The target was bacterial 2-C-methyl-D-erythritol 2,4-cyclodiphosphate synthase.

Target sequence: MELRIGFGFDSHEFVEGKLLILGGVEIEKDYGLKGHSDGDALLHAITDAILGALGERDIGEIFKDTDPRWKNAPSRIFLEKALEVMSEKGFNISNIDCVIVADRPKIAPHKERIKESLSKLLGIPKERISLKGKRREGFCEGNGLVCMCTVLLVKM

Starting minibinder: MSERFRRMRAVAEEAVRRFRAAGGIEGRTFRVRVPGEDVEVDAAVTSSHEFPDGSTLYFVRVRPGEARYFFYLEEPR

Every structure and outcome here came from a model's prediction, not from a laboratory measurement.

## Trial 1: binder Ser47

Ser47→Met was predicted to be unfavorable for binding, so the starting design remained the parent sequence, our best so far. On strand 2, serine had rested against target Arg76 and hydrogen-bonded to Glu80. Methionine reached target Ile77, and binder Thr46 gained a backbone bond to Arg76, but these apparently did not repay the loss of the Glu80 bond.

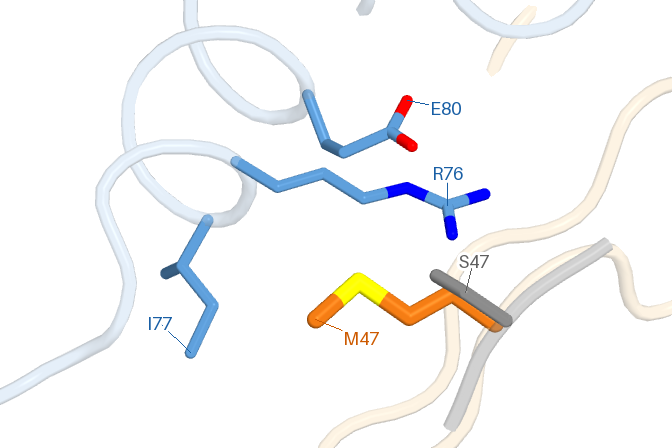
Ser47→Met, with the old side chain gray, the new one orange, and target Arg76, Ile77 and Glu80 blue. The close-ups each come from a single predicted structure, whose polar contacts are dashed; a bond that most other predictions lack is treated as absent in the text.

## Trial 2: binder Ser55

Variant Ser55→Thr behaved in the model much like the parent sequence and was not kept. This strand 3 position lost its hydrogen bond to target Arg69, and binder Asp53 and Glu75 lost their salt bridges to the same arginine. That suggested the polar contacts around Arg69 contributed little.

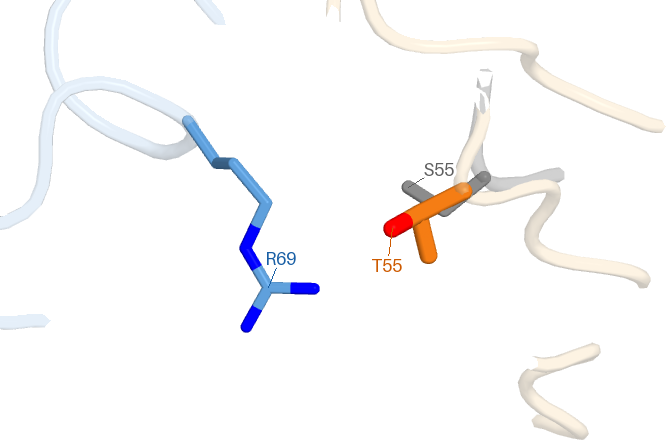
Ser55→Thr beside target Arg69.

## Trial 3: binder Tyr69

Modeling suggested that, upon Tyr69→Ala, the binder lost a great deal of affinity, and the parent sequence stood. On strand 4, tyrosine had lain against target Leu83 and Met86, bonded to the Leu122 backbone, and used its own backbone to bond to Ser87. The alanine variant could not be placed reliably, perhaps because the ring had anchored this arrangement.

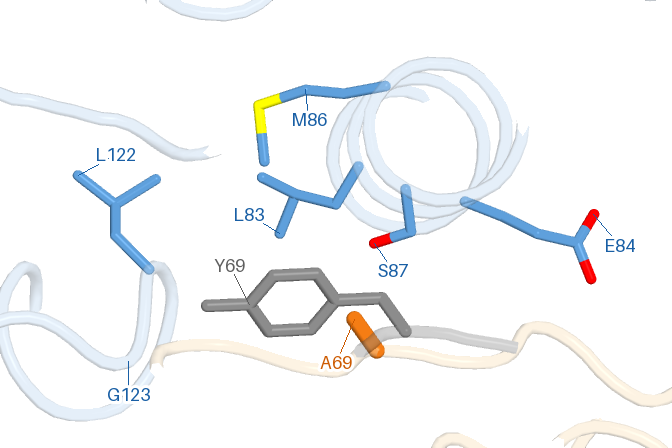
Tyr69→Ala with target Leu83, Met86, Ser87 and Leu122.

## Trial 4: binder Ser47

Per the model, Ser47→Tyr probably lowered affinity, and it was dropped. Tyrosine still leaned on target Arg76 but, like methionine, gave up the hydrogen bond to Glu80. Having a hydroxyl was not enough; it presumably needed a short side chain to meet that carboxylate.

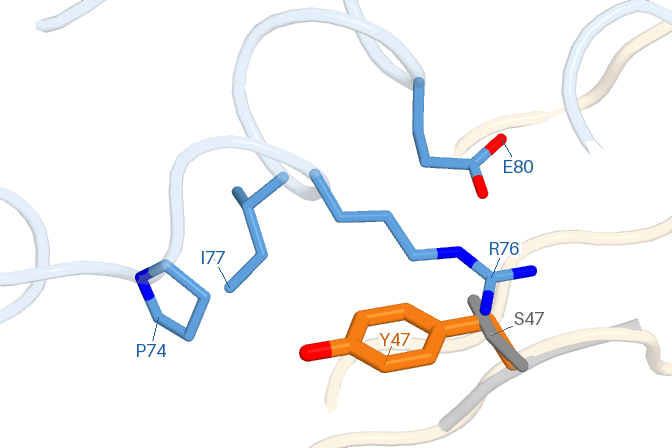
Ser47→Tyr among target Pro74, Arg76, Ile77 and Glu80.

## Trial 5: binder Arg63

The predicted interaction with the target was essentially unaffected by Arg63→Lys, so arginine stayed. From strand 3, it had donated a hydrogen bond to the backbone of target Gly123. Lysine kept the positive charge but found no lasting partner, which implied that this bond was dispensable.

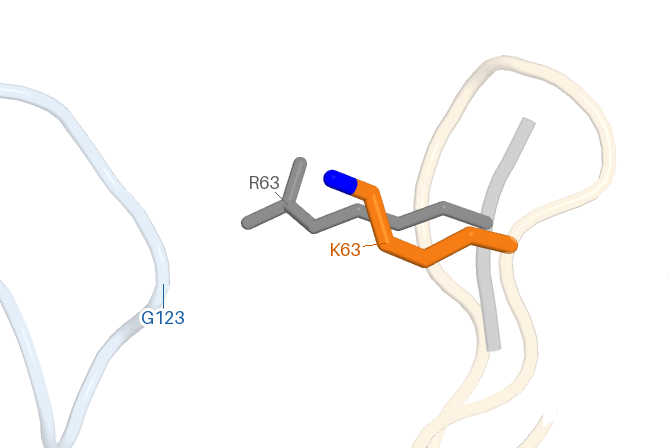
Arg63→Lys near target Gly123.

## Trial 6: binder Phe70

With Phe70→Asn on the binder, predicted binding went up, and this variant became the parent sequence. Phenylalanine, on strand 4, had only grazed target Glu84. Asparagine settled against target Leu83 and hydrogen-bonded to Ser87 through both backbone and side chain, its amide being a natural partner for a hydroxyl.

The binder also shifted on the target. Its Arg61 bonded to the backbone of target Leu121, its Arg68 backbone bonded to Asn92, and its Tyr69 moved onto Met156, while its Asp53 and Ser55 let go of Arg69. The gain may have come from this whole rearrangement.

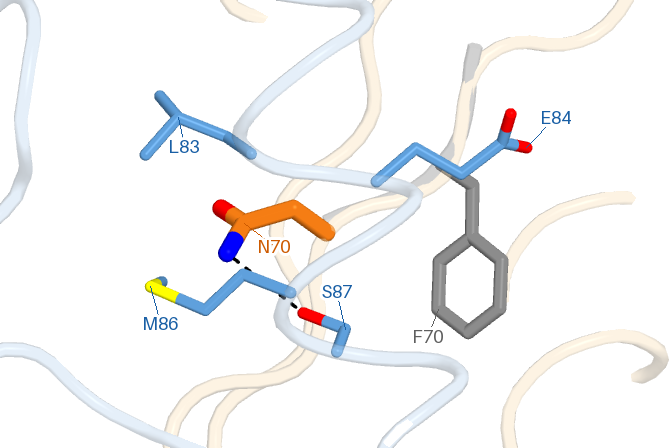
Phe70→Asn with target Leu83, Glu84, Met86 and Ser87.

## Trial 7: binder His49

His49→Ile was computed to be strongly unfavorable for binding and was discarded. Both side chains reached from strand 2 to target Pro74 and Ile77. Binder Ser47 lost its packing against Arg76, but new contacts appeared elsewhere, so the contacts did not readily explain so large a drop.

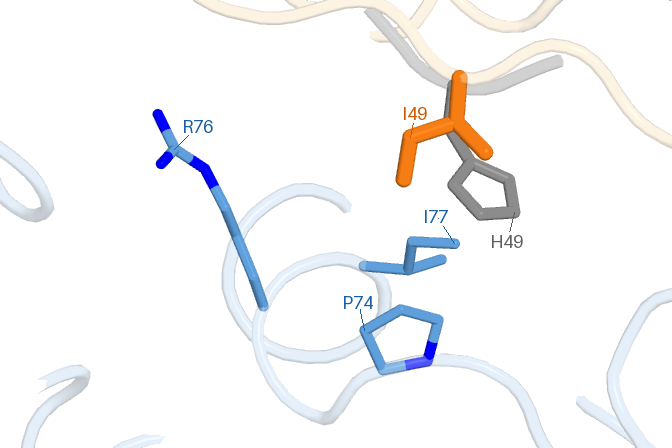
His49→Ile beside target Pro74, Arg76 and Ile77.

## Trial 8: binder Phe59

Variant Phe59→Val behaved as a severely compromised binder in the prediction, so phenylalanine stayed. Its ring had extended from strand 3 across target Glu80 and Leu83, whereas valine reached only Glu80. Packing at target Arg76 and Gly123 also disappeared. The short, branched side chain may have left a gap against the target helix.

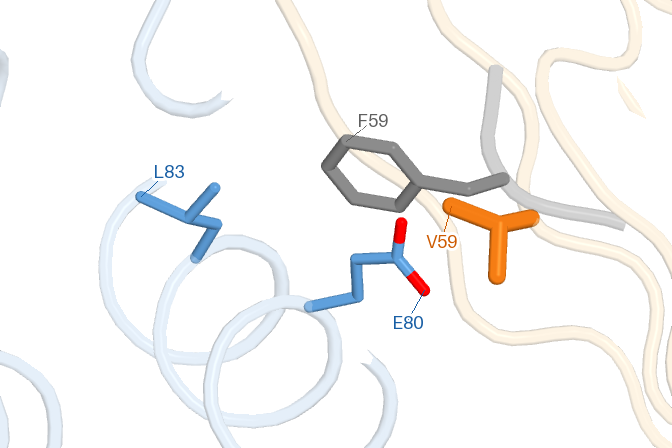
Phe59→Val facing target Glu80 and Leu83.

## Trial 9: binder Arg68

Modeling suggested that, upon Arg68→Gln, the binder gained affinity, and the mutation was carried forward. This loop residue kept its backbone bond to target Asn92 but traded a hydrogen bond to the Ile93 backbone for bonds to the backbones of Leu122 and Gly123. Binder Tyr72 also gained a bond to target Glu80. The shorter, neutral amide seemed better suited to the backbone at the end of the target helix.

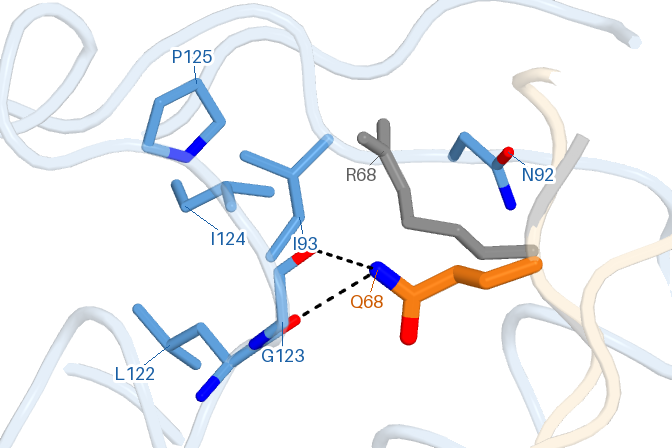
Arg68→Gln among target Asn92, Ile93, Leu122 and Gly123.

## Trial 10: binder Phe59

Per the model, Phe59→His probably did not alter affinity, and the parent sequence was retained. Like valine, histidine touched target Glu80 and lost Leu83, so losing Leu83 could not alone explain valine's result. A flat ring may have been what mattered, although new contacts from binder Ser47 to Arg76 and from binder Leu57 to Ile77 could have compensated.

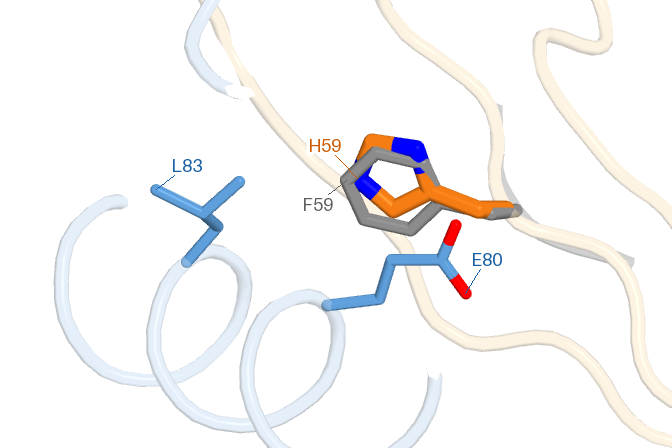
Phe59→His facing target Glu80 and Leu83.

## Trial 11: binder Phe71

The modeled interaction between the target and the Phe71→Lys variant suffered greatly, and the mutation was dropped. In the parent sequence, this strand 4 ring only brushed target Glu84, yet with lysine no dependable binding arrangement emerged. Direct contacts did not explain this; the ring may have supported the binder's own fold.

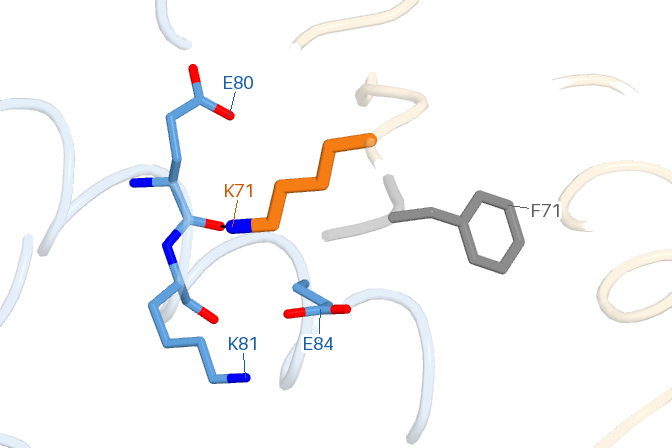
Phe71→Lys near target Glu80, Lys81 and Glu84.

## Trial 12: binder Tyr69

With Tyr69→Asn on the binder, predicted binding stayed level with the parent sequence, which was kept. Tyrosine had rested on target Met156, whereas asparagine merely skimmed Ser87, and binder Ala67 lost Met156 too. The contrast with alanine in trial 3 probably reflected the intervening shift, after which binder Asn70 held the place at Leu83 and Ser87.

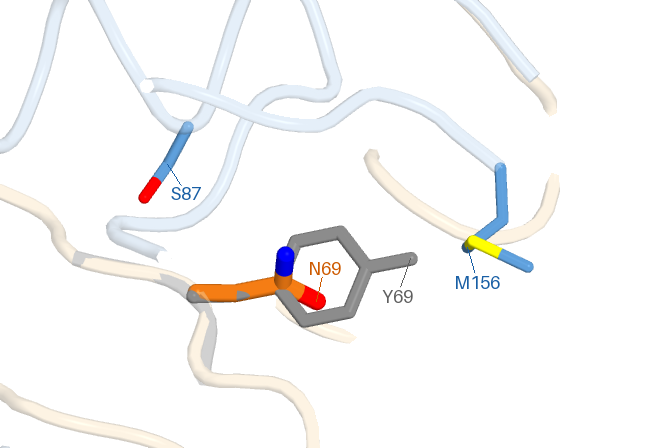
Tyr69→Asn with target Ser87 and Met156.

## Trial 13: binder Tyr72

Tyr72→Leu was predicted to be favorable for binding and joined the parent sequence. On strand 4, tyrosine had touched target Ile77, Glu80, Lys81 and Glu84, with hydrogen bonds to Glu80 and the Ile77 backbone. Leucine kept only the Lys81 packing and a backbone bond to Glu84.

Meanwhile, binder His49 left target Pro74 and bonded to Glu80, and binder Ser55 regained Arg69. The smaller side chain may have let these residues settle better, outweighing its own lost contacts.

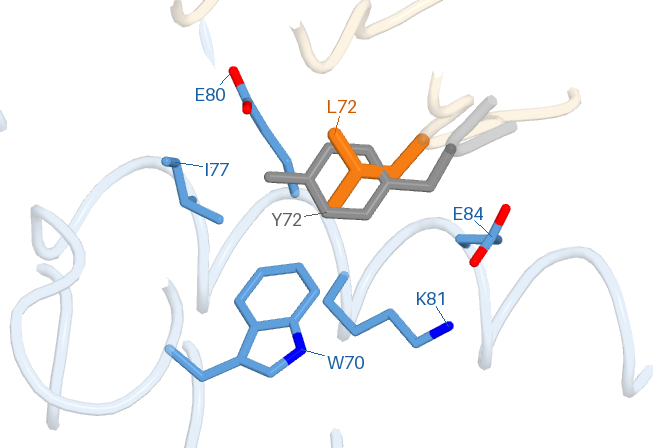
Tyr72→Leu among target Trp70, Ile77, Glu80, Lys81 and Glu84.

## Trial 14: binder Leu72

Variant Leu72→Lys behaved as a weaker binder in the model, so leucine stayed. Lysine preserved leucine's contacts and added packing against target Trp70 and Glu84, but it put a positive charge close to target Lys81. Repulsion plausibly outweighed the extra contact, and binder Phe51 also slipped off target Ile77.

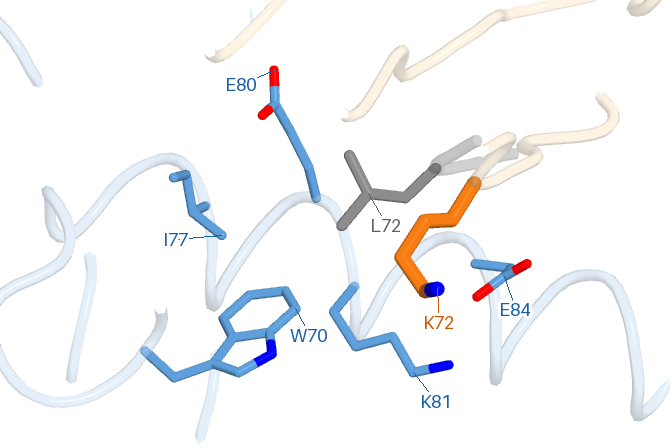
Leu72→Lys with target Trp70, Lys81 and Glu84.

## Trial 15: binder Ala67

Modeling suggested that, upon Ala67→Leu, the binder retained its affinity, and the mutation was not adopted. Alanine in this loop had touched target Met156. Leucine also reached target Asn92, while binder Gln68 lost its packing against Gly123, so the added hydrophobic surface brought no evident net benefit.

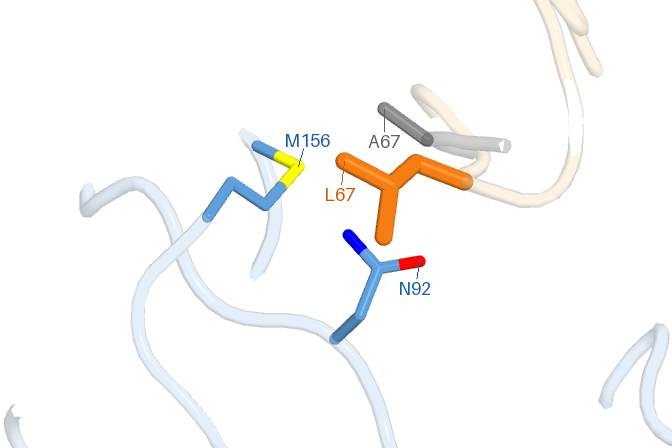
Ala67→Leu beside target Asn92 and Met156.

## Trial 16: binder Ala67

Per the model, Ala67→Lys probably left affinity unchanged, and alanine again stayed. Lysine lay against target Met156 just as alanine had. With small, bulky and charged residues faring alike, this position appeared permissive.

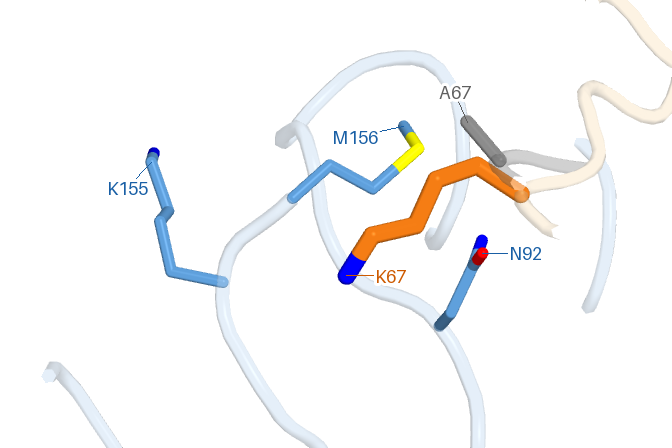
Ala67→Lys beside target Asn92, Lys155 and Met156.

## Trial 17: binder Phe51

The computed interaction was largely unaffected by Phe51→Val, and the parent sequence stood. The strand 2 ring had covered target Arg69 and Ile77, while valine hardly reached Arg69 and Trp70. Nearby binder residues may have filled in: Pro52 met Arg69, Asp53 formed a salt bridge with it, and Leu57 picked up Ile77.

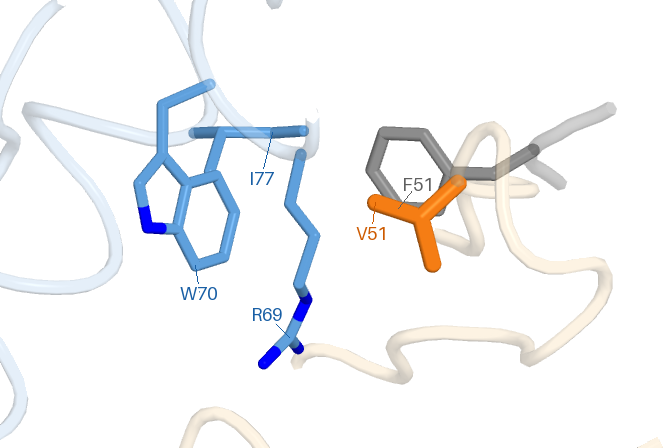
Phe51→Val near target Arg69, Trp70 and Ile77.

## Trial 18: binder Asn70

With Asn70→Leu on the binder, predicted binding went down, so asparagine was kept. Leucine retained the packing against target Leu83 and the backbone bond to Ser87, but its side chain could only touch that serine. Hydrogen bonds from binder His49 to Glu80 and from binder Gln68 to Gly123 also vanished. This supported a specific role for the amide.

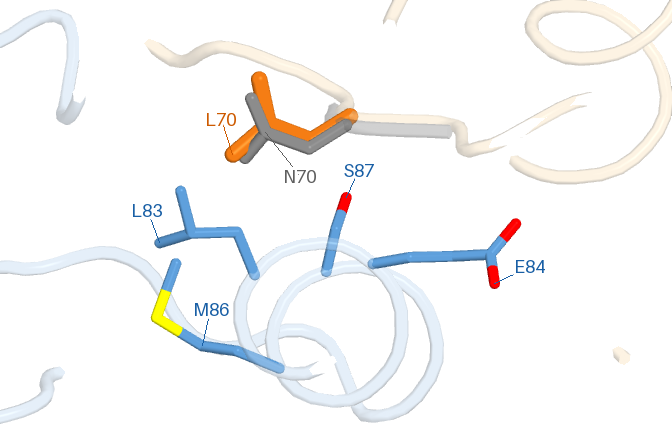
Asn70→Leu with target Leu83, Glu84, Met86 and Ser87.

## Trial 19: binder Phe5

Phe5→His was predicted to be neutral for binding and was not carried forward. From helix 1, phenylalanine had leaned on target Ser87 and Glu88, and histidine kept only Glu88. Either ring seemed acceptable against this polar patch.

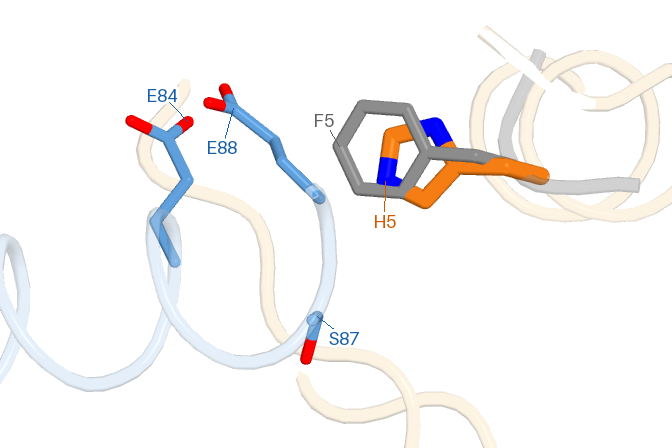
Phe5→His near target Glu84, Ser87 and Glu88.

## What the predictions favored

The best design carried Arg68→Gln/Phe70→Asn/Tyr72→Leu and ranked far above the start, with a confidently predicted interface.

Final sequence: MSERFRRMRAVAEEAVRRFRAAGGIEGRTFRVRVPGEDVEVDAAVTSSHEFPDGSTLYFVRVRPGEAQYNFLLEEPR

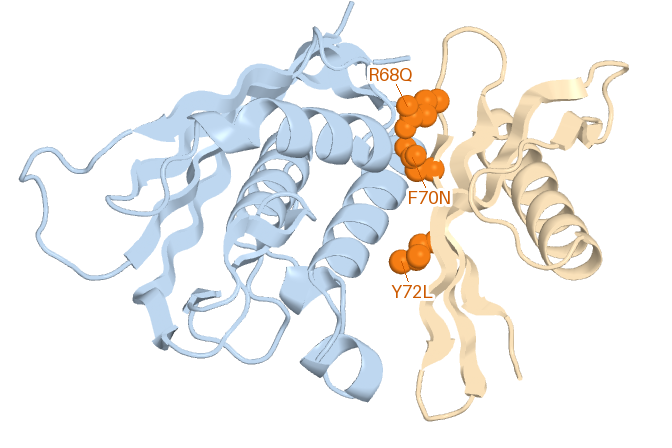
The final complex, with the target pale blue, the binder pale orange, and the side chains changed from the start as orange spheres.

The predictions favored a binder that laid strand 4 along the target helix bearing Glu80, Glu84 and Ser87. On the binder, they preferred asparagine at 70 to bond with Ser87, glutamine at 68 to meet the backbone around Gly123, and a moderately sized hydrophobic residue at 72 against Lys81. Around target Glu80, they favored a small hydrogen-bonding side chain at binder position 47, histidine at 49 and a ring at 59. Binder Phe71 was worth preserving despite its slight contact after the shift.

Binder positions 5, 51, 55, 63 and 67 tolerated the mutations tried, as did 69 once the binder had shifted. The changes to avoid, according to the model, were bulk at 47, isoleucine at 49, valine at 59, leucine in place of the amide at 70, lysine at 71 or 72, and alanine at 69 while its ring still lay against target Leu83 and Met86.